# A nanobody against a DUF3599 family protein

Our target is a protein of the DUF3599 family, or possibly one domain of it. The site we are looking at is formed mostly by loops, with a few residues from strands. The binder is a 124-residue nanobody, whose recognition loops are CDR1, CDR2 and CDR3.

Here is the target: MSFQLPPIPEAILNTEVTITSNSGCDDFGNLLPDAINKSMFRYEFEKLVNKTQEGLNIRYIVNLFCNKLNFVVSEGDNVSFVIPDYCLIKGVVQSVSFPPNPDGSIHHFEIVVGEVTEHEL

Here is the starting nanobody: QVQLQESGGGLVQAGGSLKLSCTASGLTFRNQITGWFRQIARKKREFVASIGYDGDDTNYLDSVKGRFIISRDDAKNTLYLQMNSLKPEDTAVYYCAALTRGGSLDNERNYGYWGQGTQVTVSS

Modelled complex:
């Protein structure tokens, strides 16, 4: 019997996140429609503070967590989601990782979204 | 560097069966959405089947549904296509591929890693 870690509780995967991937061009040079995928995630903000010659540089990234995906998320994909009664968050995927269970199967997915911006609803 | 290699192709009579294999280096199939495409002579490459992370979510071209079975052995890092009840119209070069972009599973442009292909010929 393989050893499995418990999944992320579904109750905290409560934010619908939209991930948009550029599809490029067809054989004739015409732009193809972007691929749009949605799934439920947990998001967490992370504050990054760097000291520069001009002073402190404060940036925010978002970490996204989910148990399962049925689509690929890639560096450079566009991310957006709504925080109800507050704002629309937008950013760009910087990395994707697949923390494993002890048996090597995927336990969950983690997506680092680069410096995010807030937009009025 | 990612490399994919197909094997198991050959000549078979109509109604027969073949099982294709795809092995990989530099890529772990468990961490990928992967699939099979085929190219019939003088035609565009067409989607045949795909399999999701952890072996979930199989998808098939309508004309092969019920006859072809995609599967994966994560311990051997090997993708398979079991082809049953083969017909002459299944004659093609078969390719394994790994999805690298979000988008439709049947769009070859979303797959960034490809094998060199294996010939399957079905005689009447």

Residues are numbered sequentially along each chain, with no antibody numbering scheme. Every structure and every shift in binding comes from computation, and none has been checked by experiment. Each variant is built on the best design so far, the current lead, and compared with it. All changes are in the nanobody.

## CDR1 and the neighbouring loops

We begin with Asn31Tyr and Gln32His in CDR1, plus Asn110Gly in CDR3, a combination predicted to be beneficial. The starting nanobody cannot be placed on the target with confidence, but now Tyr31 rests against the target's Phe98 and Ile106. His32 and Gly110 make no lasting contact. An aromatic ring suits those hydrophobic partners, although we cannot divide the credit among three simultaneous changes. All three go into the current lead.

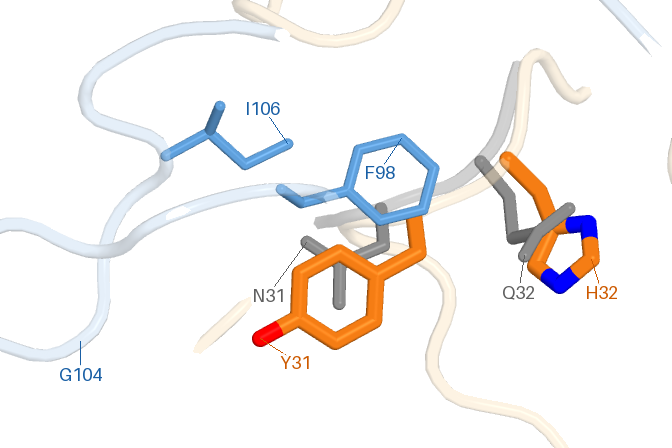
Asn31Tyr and Gln32His near the target's Phe98, Gly104 and Ile106, with old side chains gray, new ones orange and target residues blue. The close-ups each come from a single predicted structure, whose polar contacts are dashed; the text counts only contacts that most of the models share.

Thr100Gln, in CDR3, is predicted to be deleterious. Thr100 uses its backbone to hydrogen bond with the target's Ser74, and with glutamine there is no reliable pose. Glutamine has the same backbone, so the bond alone does not explain the result. We keep threonine.

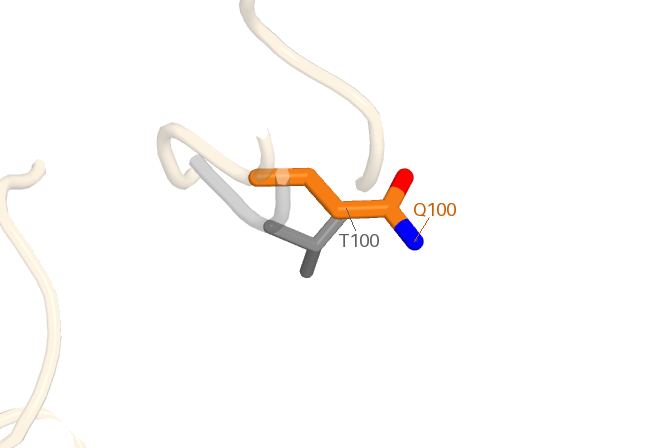
Thr100Gln, with no target residue near enough to be drawn.

Back in CDR1, Ile33Thr is predicted to be strongly deleterious. Ile33 lies against the target's Asn70 and Phe71, while the threonine variant has no dependable placement. Both side chains are branched, but threonine is smaller and carries a hydroxyl, which suggests that this spot needs nonpolar bulk.

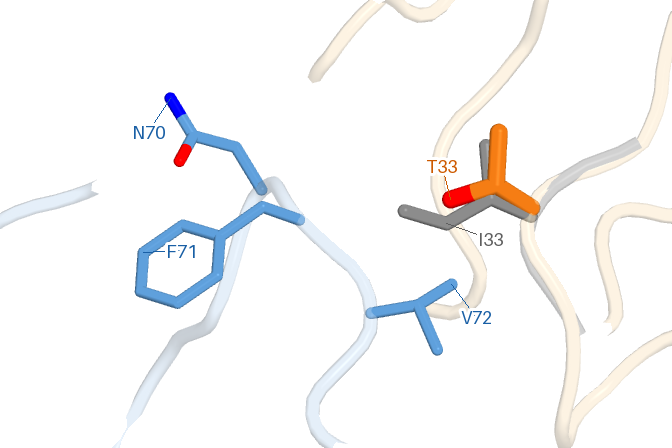
Ile33Thr, laid onto the earlier design's pose, beside the target's Asn70, Phe71 and Val72.

For Tyr31Trp, the prediction is strongly deleterious. Tyrosine's packing against the target's Phe98 and Ile106 gives way to an uncertain pose. Being aromatic is apparently not enough, and the larger double ring may fit this surface poorly.

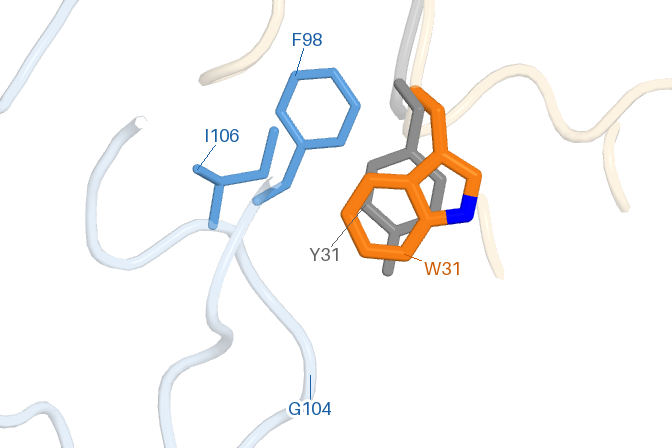
Tyr31Trp with the target's Phe98, Gly104 and Ile106.

Pairing Tyr31Asp with Tyr53His, in CDR2, is predicted to be strongly deleterious. In the current lead, Tyr53 contacts the target's Leu69, Phe98, Ile106 and Phe109, sharing Phe98 and Ile106 with Tyr31. The variant cannot be confidently positioned. A carboxylate and a smaller, more polar ring both seem poor matches for this oily patch, and either could be responsible.

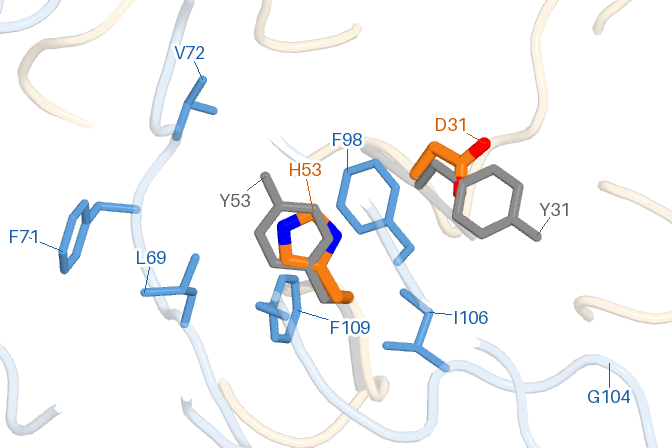
Tyr53His and Tyr31Asp, laid onto the earlier design's pose, with target residues including Leu69, Phe98, Ile106 and Phe109.

## CDR3 and the target's Ser23 and Asn37

Gly103Asn, in CDR3, is predicted to be beneficial. The glycine only grazes the target's Ala35 and Asn37, whereas asparagine forms a hydrogen bond with its Ser23. Next door, the backbone of the nanobody's Gly102 gains a hydrogen bond to the target's Asn37. The amide may help seat the loop against this polar edge. This variant becomes the current lead.

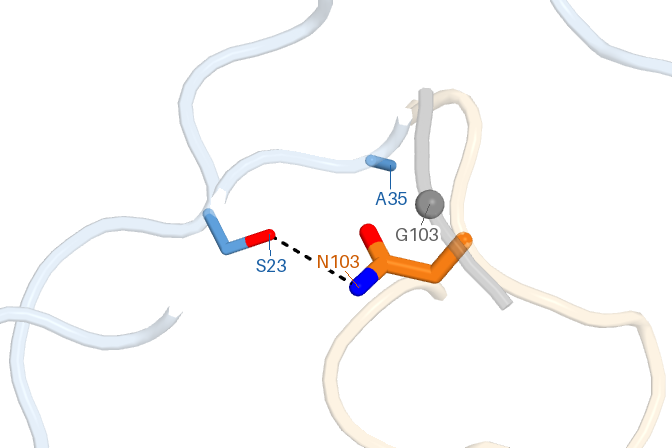
Gly103Asn beside the target's Ser23 and Ala35.

Now take Asp57Ala in CDR2 with Gly102Pro and Asn103Ser in CDR3. Together they are predicted to be strongly deleterious. Beforehand, Asp57 only brushes the target's Asn70, while Gly102 and Asn103 make the bonds we just saw. Afterwards, no pose is trustworthy. Proline is a plausible cause, since it restricts the backbone and lacks an amide hydrogen, but it is not tested alone.

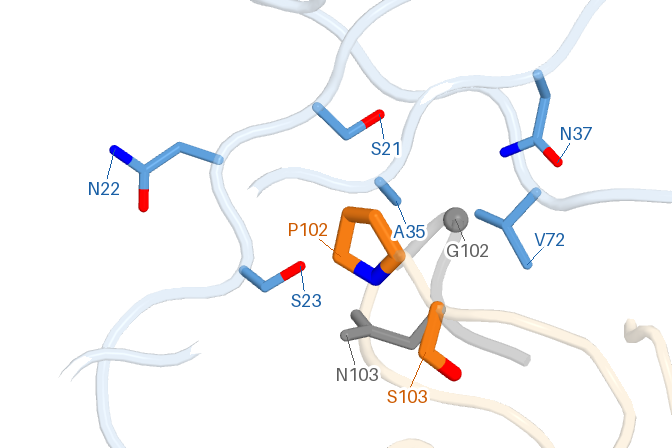
Gly102Pro and Asn103Ser among target residues including Ser21, Ser23, Ala35 and Asn37.

## CDR2 and the target's Phe98 and Ile106

The pair Tyr31Asn and Asp57Asn is predicted to be strongly deleterious. Here we have a pose to inspect. Asn57 turns a glancing contact with the target's Asn70 into a hydrogen bond, and the nanobody's Asp54 gains a salt bridge to the target's Lys68.

But Asn31 hardly reaches the target's Phe98 and Ile106. The nanobody's Arg30 also loses its packing on Ile106, Tyr53 loses Phe98, and Asp54 loses its hydrogen bond to the Ile106 backbone. The likely lesson is that new polar bonds do not make up for loosening the hydrophobic cluster.

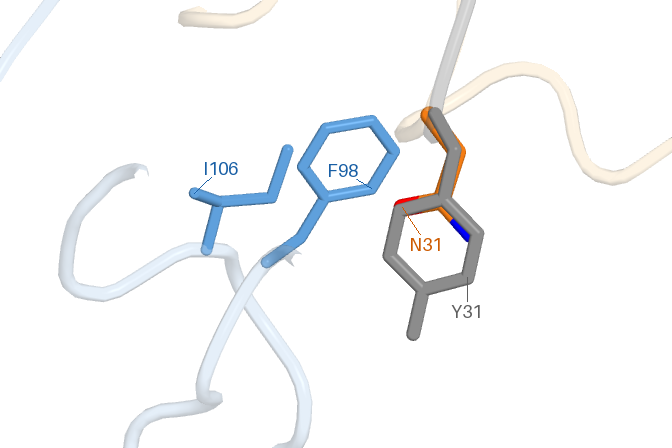
Tyr31Asn facing the target's Phe98 and Ile106.

A variant with Arg30Ser, Tyr53Trp and Arg101Phe, one change in each CDR, is predicted to be strongly deleterious. In the current lead, Arg30 hydrogen bonds to the backbone of the target's Gly104 and lies along its Ser105 and Ile106. Arg101 bonds to the backbone of the target's Asn22 and leans on its Ser23, and Tyr53 covers the hydrophobic patch. The variant has no reliable placement. Tryptophan may be too bulky, but the two lost arginines prevent a firm conclusion.

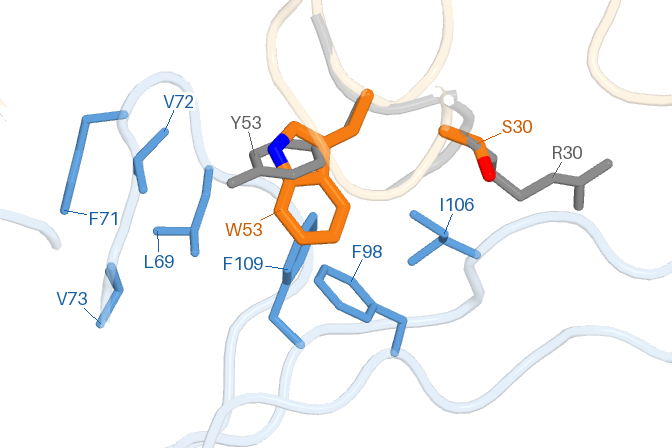
Tyr53Trp and Arg30Ser, laid onto the earlier design's pose, with target residues including Leu69, Phe98, Ile106 and Phe109.

Combining Tyr53Gly with Arg109Leu, in CDR3, is predicted to be strongly deleterious. Arg109 normally rests on the target's Asp26 and Leu32, and glycine removes the whole ring that Tyr53 presents to the patch. The pose becomes uncertain. The missing ring is an obvious suspect, though the leucine may contribute.

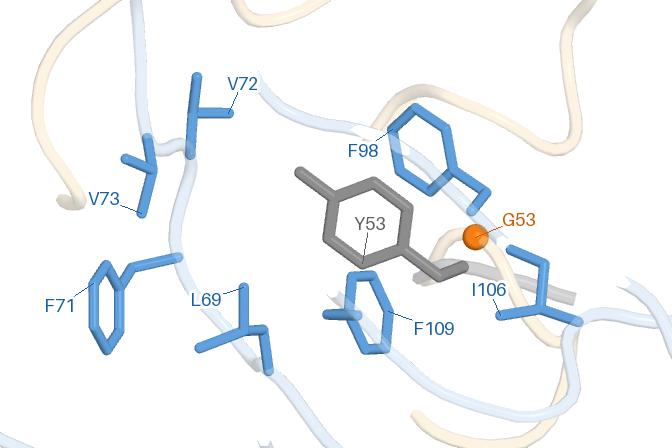
Tyr53Gly, laid onto the earlier design's pose, with target residues including Leu69, Phe98, Ile106 and Phe109.

## Along CDR3 and across to CDR2

Two CDR3 changes, Asn103Asp and Gly112Ser, are together predicted to be beneficial. Asp103 gives up the hydrogen bond to the target's Ser23 and merely skims its Ala35. Position 112 has no persistent target contact with either residue. These contacts do not explain the gain, though they suggest that the Ser23 bond is dispensable. Both changes enter the current lead.

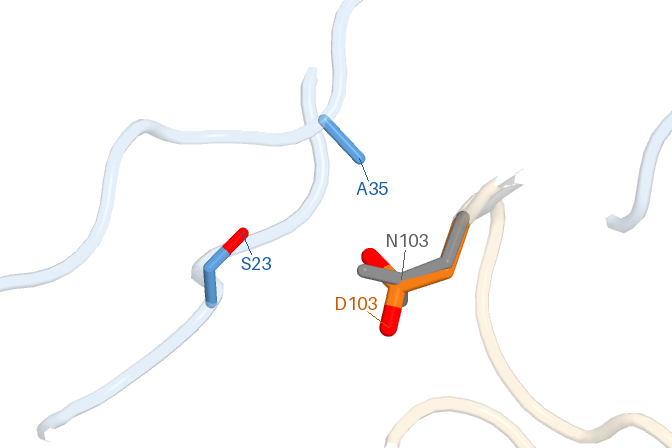
Asn103Asp near the target's Ser23 and Ala35.

On its own, Tyr53Ile is predicted to be strongly deleterious. Where tyrosine spans the target's Leu69, Phe98, Ile106 and Phe109, isoleucine yields no convincing pose. So hydrophobicity alone seems insufficient. The reach and flat shape of tyrosine probably matter, which fits the histidine, tryptophan and glycine variants too.

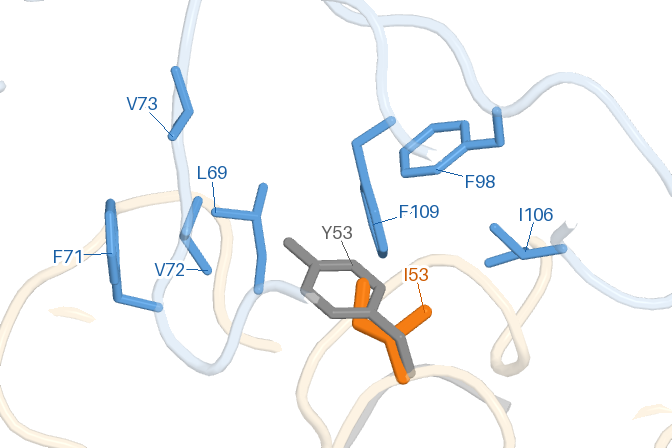
Tyr53Ile, laid onto the earlier design's pose, with target residues including Leu69, Phe98, Ile106 and Phe109.

We return to Thr100Gln, now in the updated lead, where it is predicted to be deleterious. This time the backbone hydrogen bond to the target's Ser74 survives. Since glutamine fares worse in both settings, threonine's compact, branched side chain may help shape the loop, something the contacts do not reveal.

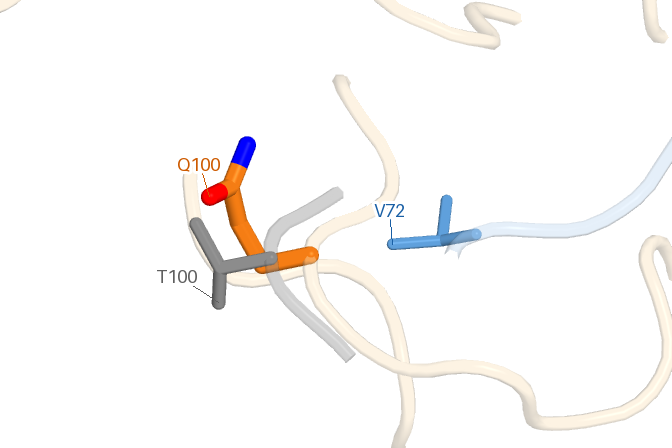
Thr100Gln near the target's Val72.

Asp54Asn in CDR2, with Asp103His in CDR3, is predicted to be neutral. Like the aspartate, Asn54 packs against the target's Ile106 and hydrogen bonds to its backbone, so that contact appears not to need a charge. His103 goes beyond aspartate's light touch, bonding to the target's Ser23 and resting on both Ser23 and Ala35. The nanobody's Arg30 also gains contact with the target's Gly104. The extra contacts bring no net predicted gain, and the current lead stays.

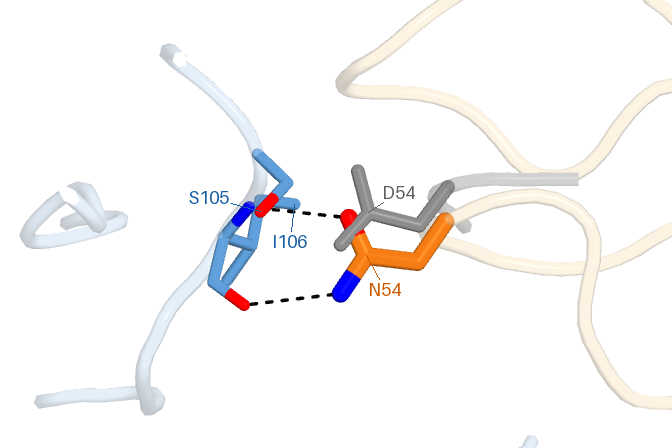
Asp54Asn beside the target's Ser105 and Ile106.

The single change Arg101Thr is predicted to be neutral. Arginine's hydrogen bond to the backbone of the target's Asn22 disappears, and threonine makes only faint contact with its Val72 and Ser74. Meanwhile, the nanobody's Arg109 picks up a bond to the backbone of the target's Pro33, which may compensate. Arg101 looks replaceable, but with no advantage to threonine we retain it.

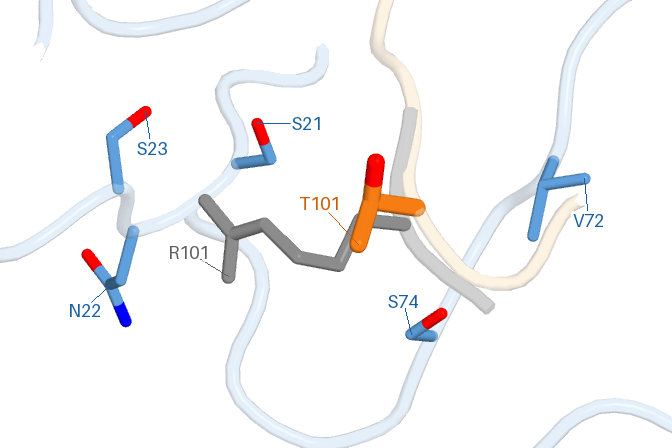
Arg101Thr among the target's Ser21, Asn22, Ser23, Val72 and Ser74.

## The flanks at the target's Ile106 and Leu32

Arg30Trp, Asp54Asn and Gly102Asp together are predicted to be strongly deleterious. In the current lead, Arg30 and Asp54 both contact the target's Ile106, and the Gly102 backbone bonds to its Ser21 and Asn37. The variant lacks a dependable pose. Asn54 kept its contacts earlier, so suspicion falls on the bulky tryptophan or on adding a side chain at position 102.

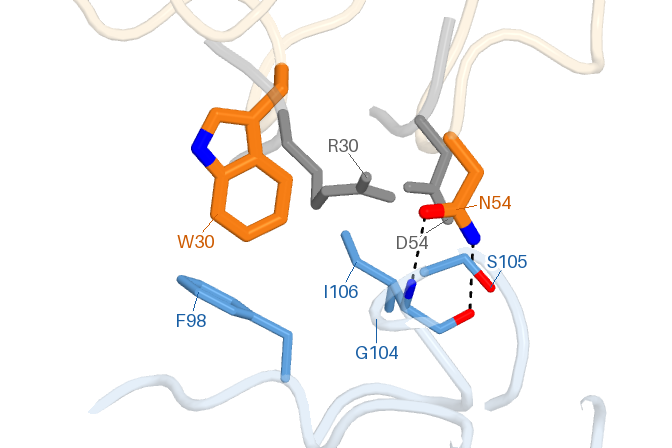
Arg30Trp and Asp54Asn with the target's Phe98, Gly104, Ser105 and Ile106.

Arg30Leu, in CDR1, is predicted to be beneficial. Both side chains lie against the target's Ile106, so the partner is the same. Leucine probably suits it better, offering a compact nonpolar surface without arginine's charge and flexibility. We carry it into the current lead.

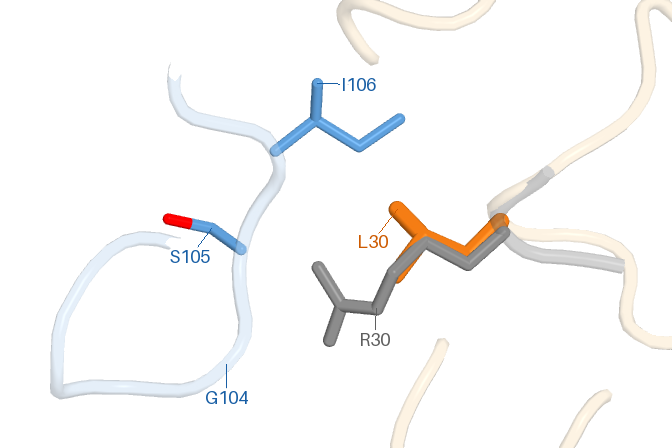
Arg30Leu beside the target's Gly104, Ser105 and Ile106.

In CDR3, Arg109Thr is predicted to be deleterious. Arginine packs against the target's Leu32, while threonine holds no stable contact and is probably too short to reach. Leucine at this position also appeared in a variant that fared worse, though alongside another change. We keep Arg109.

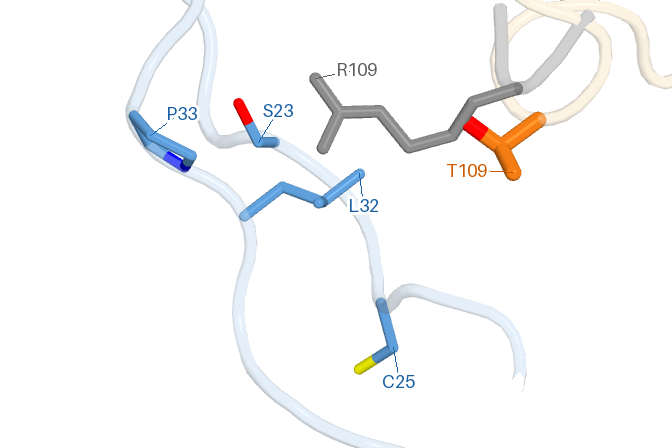
Arg109Thr near the target's Ser23, Cys25, Leu32 and Pro33.

## The whole interface

The best design overall carries Arg30Leu, Asn31Tyr, Gln32His, Gly103Asp, Asn110Gly and Gly112Ser. It is predicted to be far better than the start, and its modelled interface is confident.

Here is its sequence: QVQLQESGGGLVQAGGSLKLSCTASGLTFLYHITGWFRQIARKKREFVASIGYDGDDTNYLDSVKGRFIISRDDAKNTLYLQMNSLKPEDTAVYYCAALTRGDSLDNERGYSYWGQGTQVTVSS

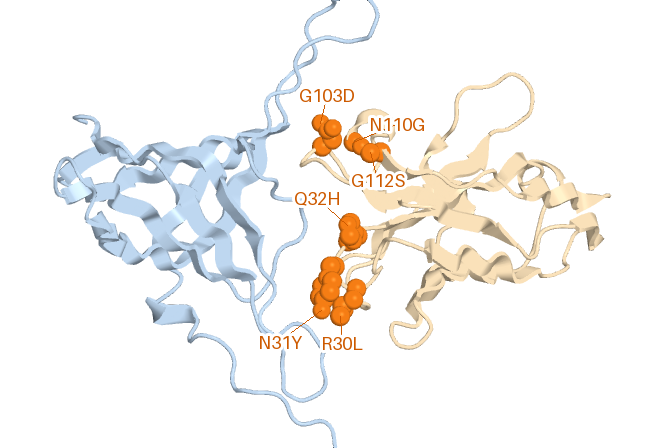
The final complex, with the target pale blue, the nanobody pale orange and side chains that differ from the start as orange spheres.

What does this target want? Above all, the predictions favor close coverage of its hydrophobic patch of Leu69, Phe98, Ile106 and Phe109. That means tyrosines at nanobody positions 31 and 53, with leucine at 30 against the target's Ile106. Alongside, they favor nonpolar bulk at 33, where isoleucine meets the target's Asn70, Phe71 and Val72. The nanobody's Leu99 also rests on Val72, but is never varied.

In CDR3, they favor threonine at 100 and, less certainly, glycine at 102, whose backbones bond to the target's Ser74 and Asn37 respectively. They also favor the long arginine at 109, reaching the target's Leu32. Positions 54, 101 and 103 appear more tolerant.

The predictions argue against shrinking or enlarging either tyrosine, putting small polar side chains against the hydrophobic surfaces, and trading that packing for extra hydrogen bonds or a salt bridge.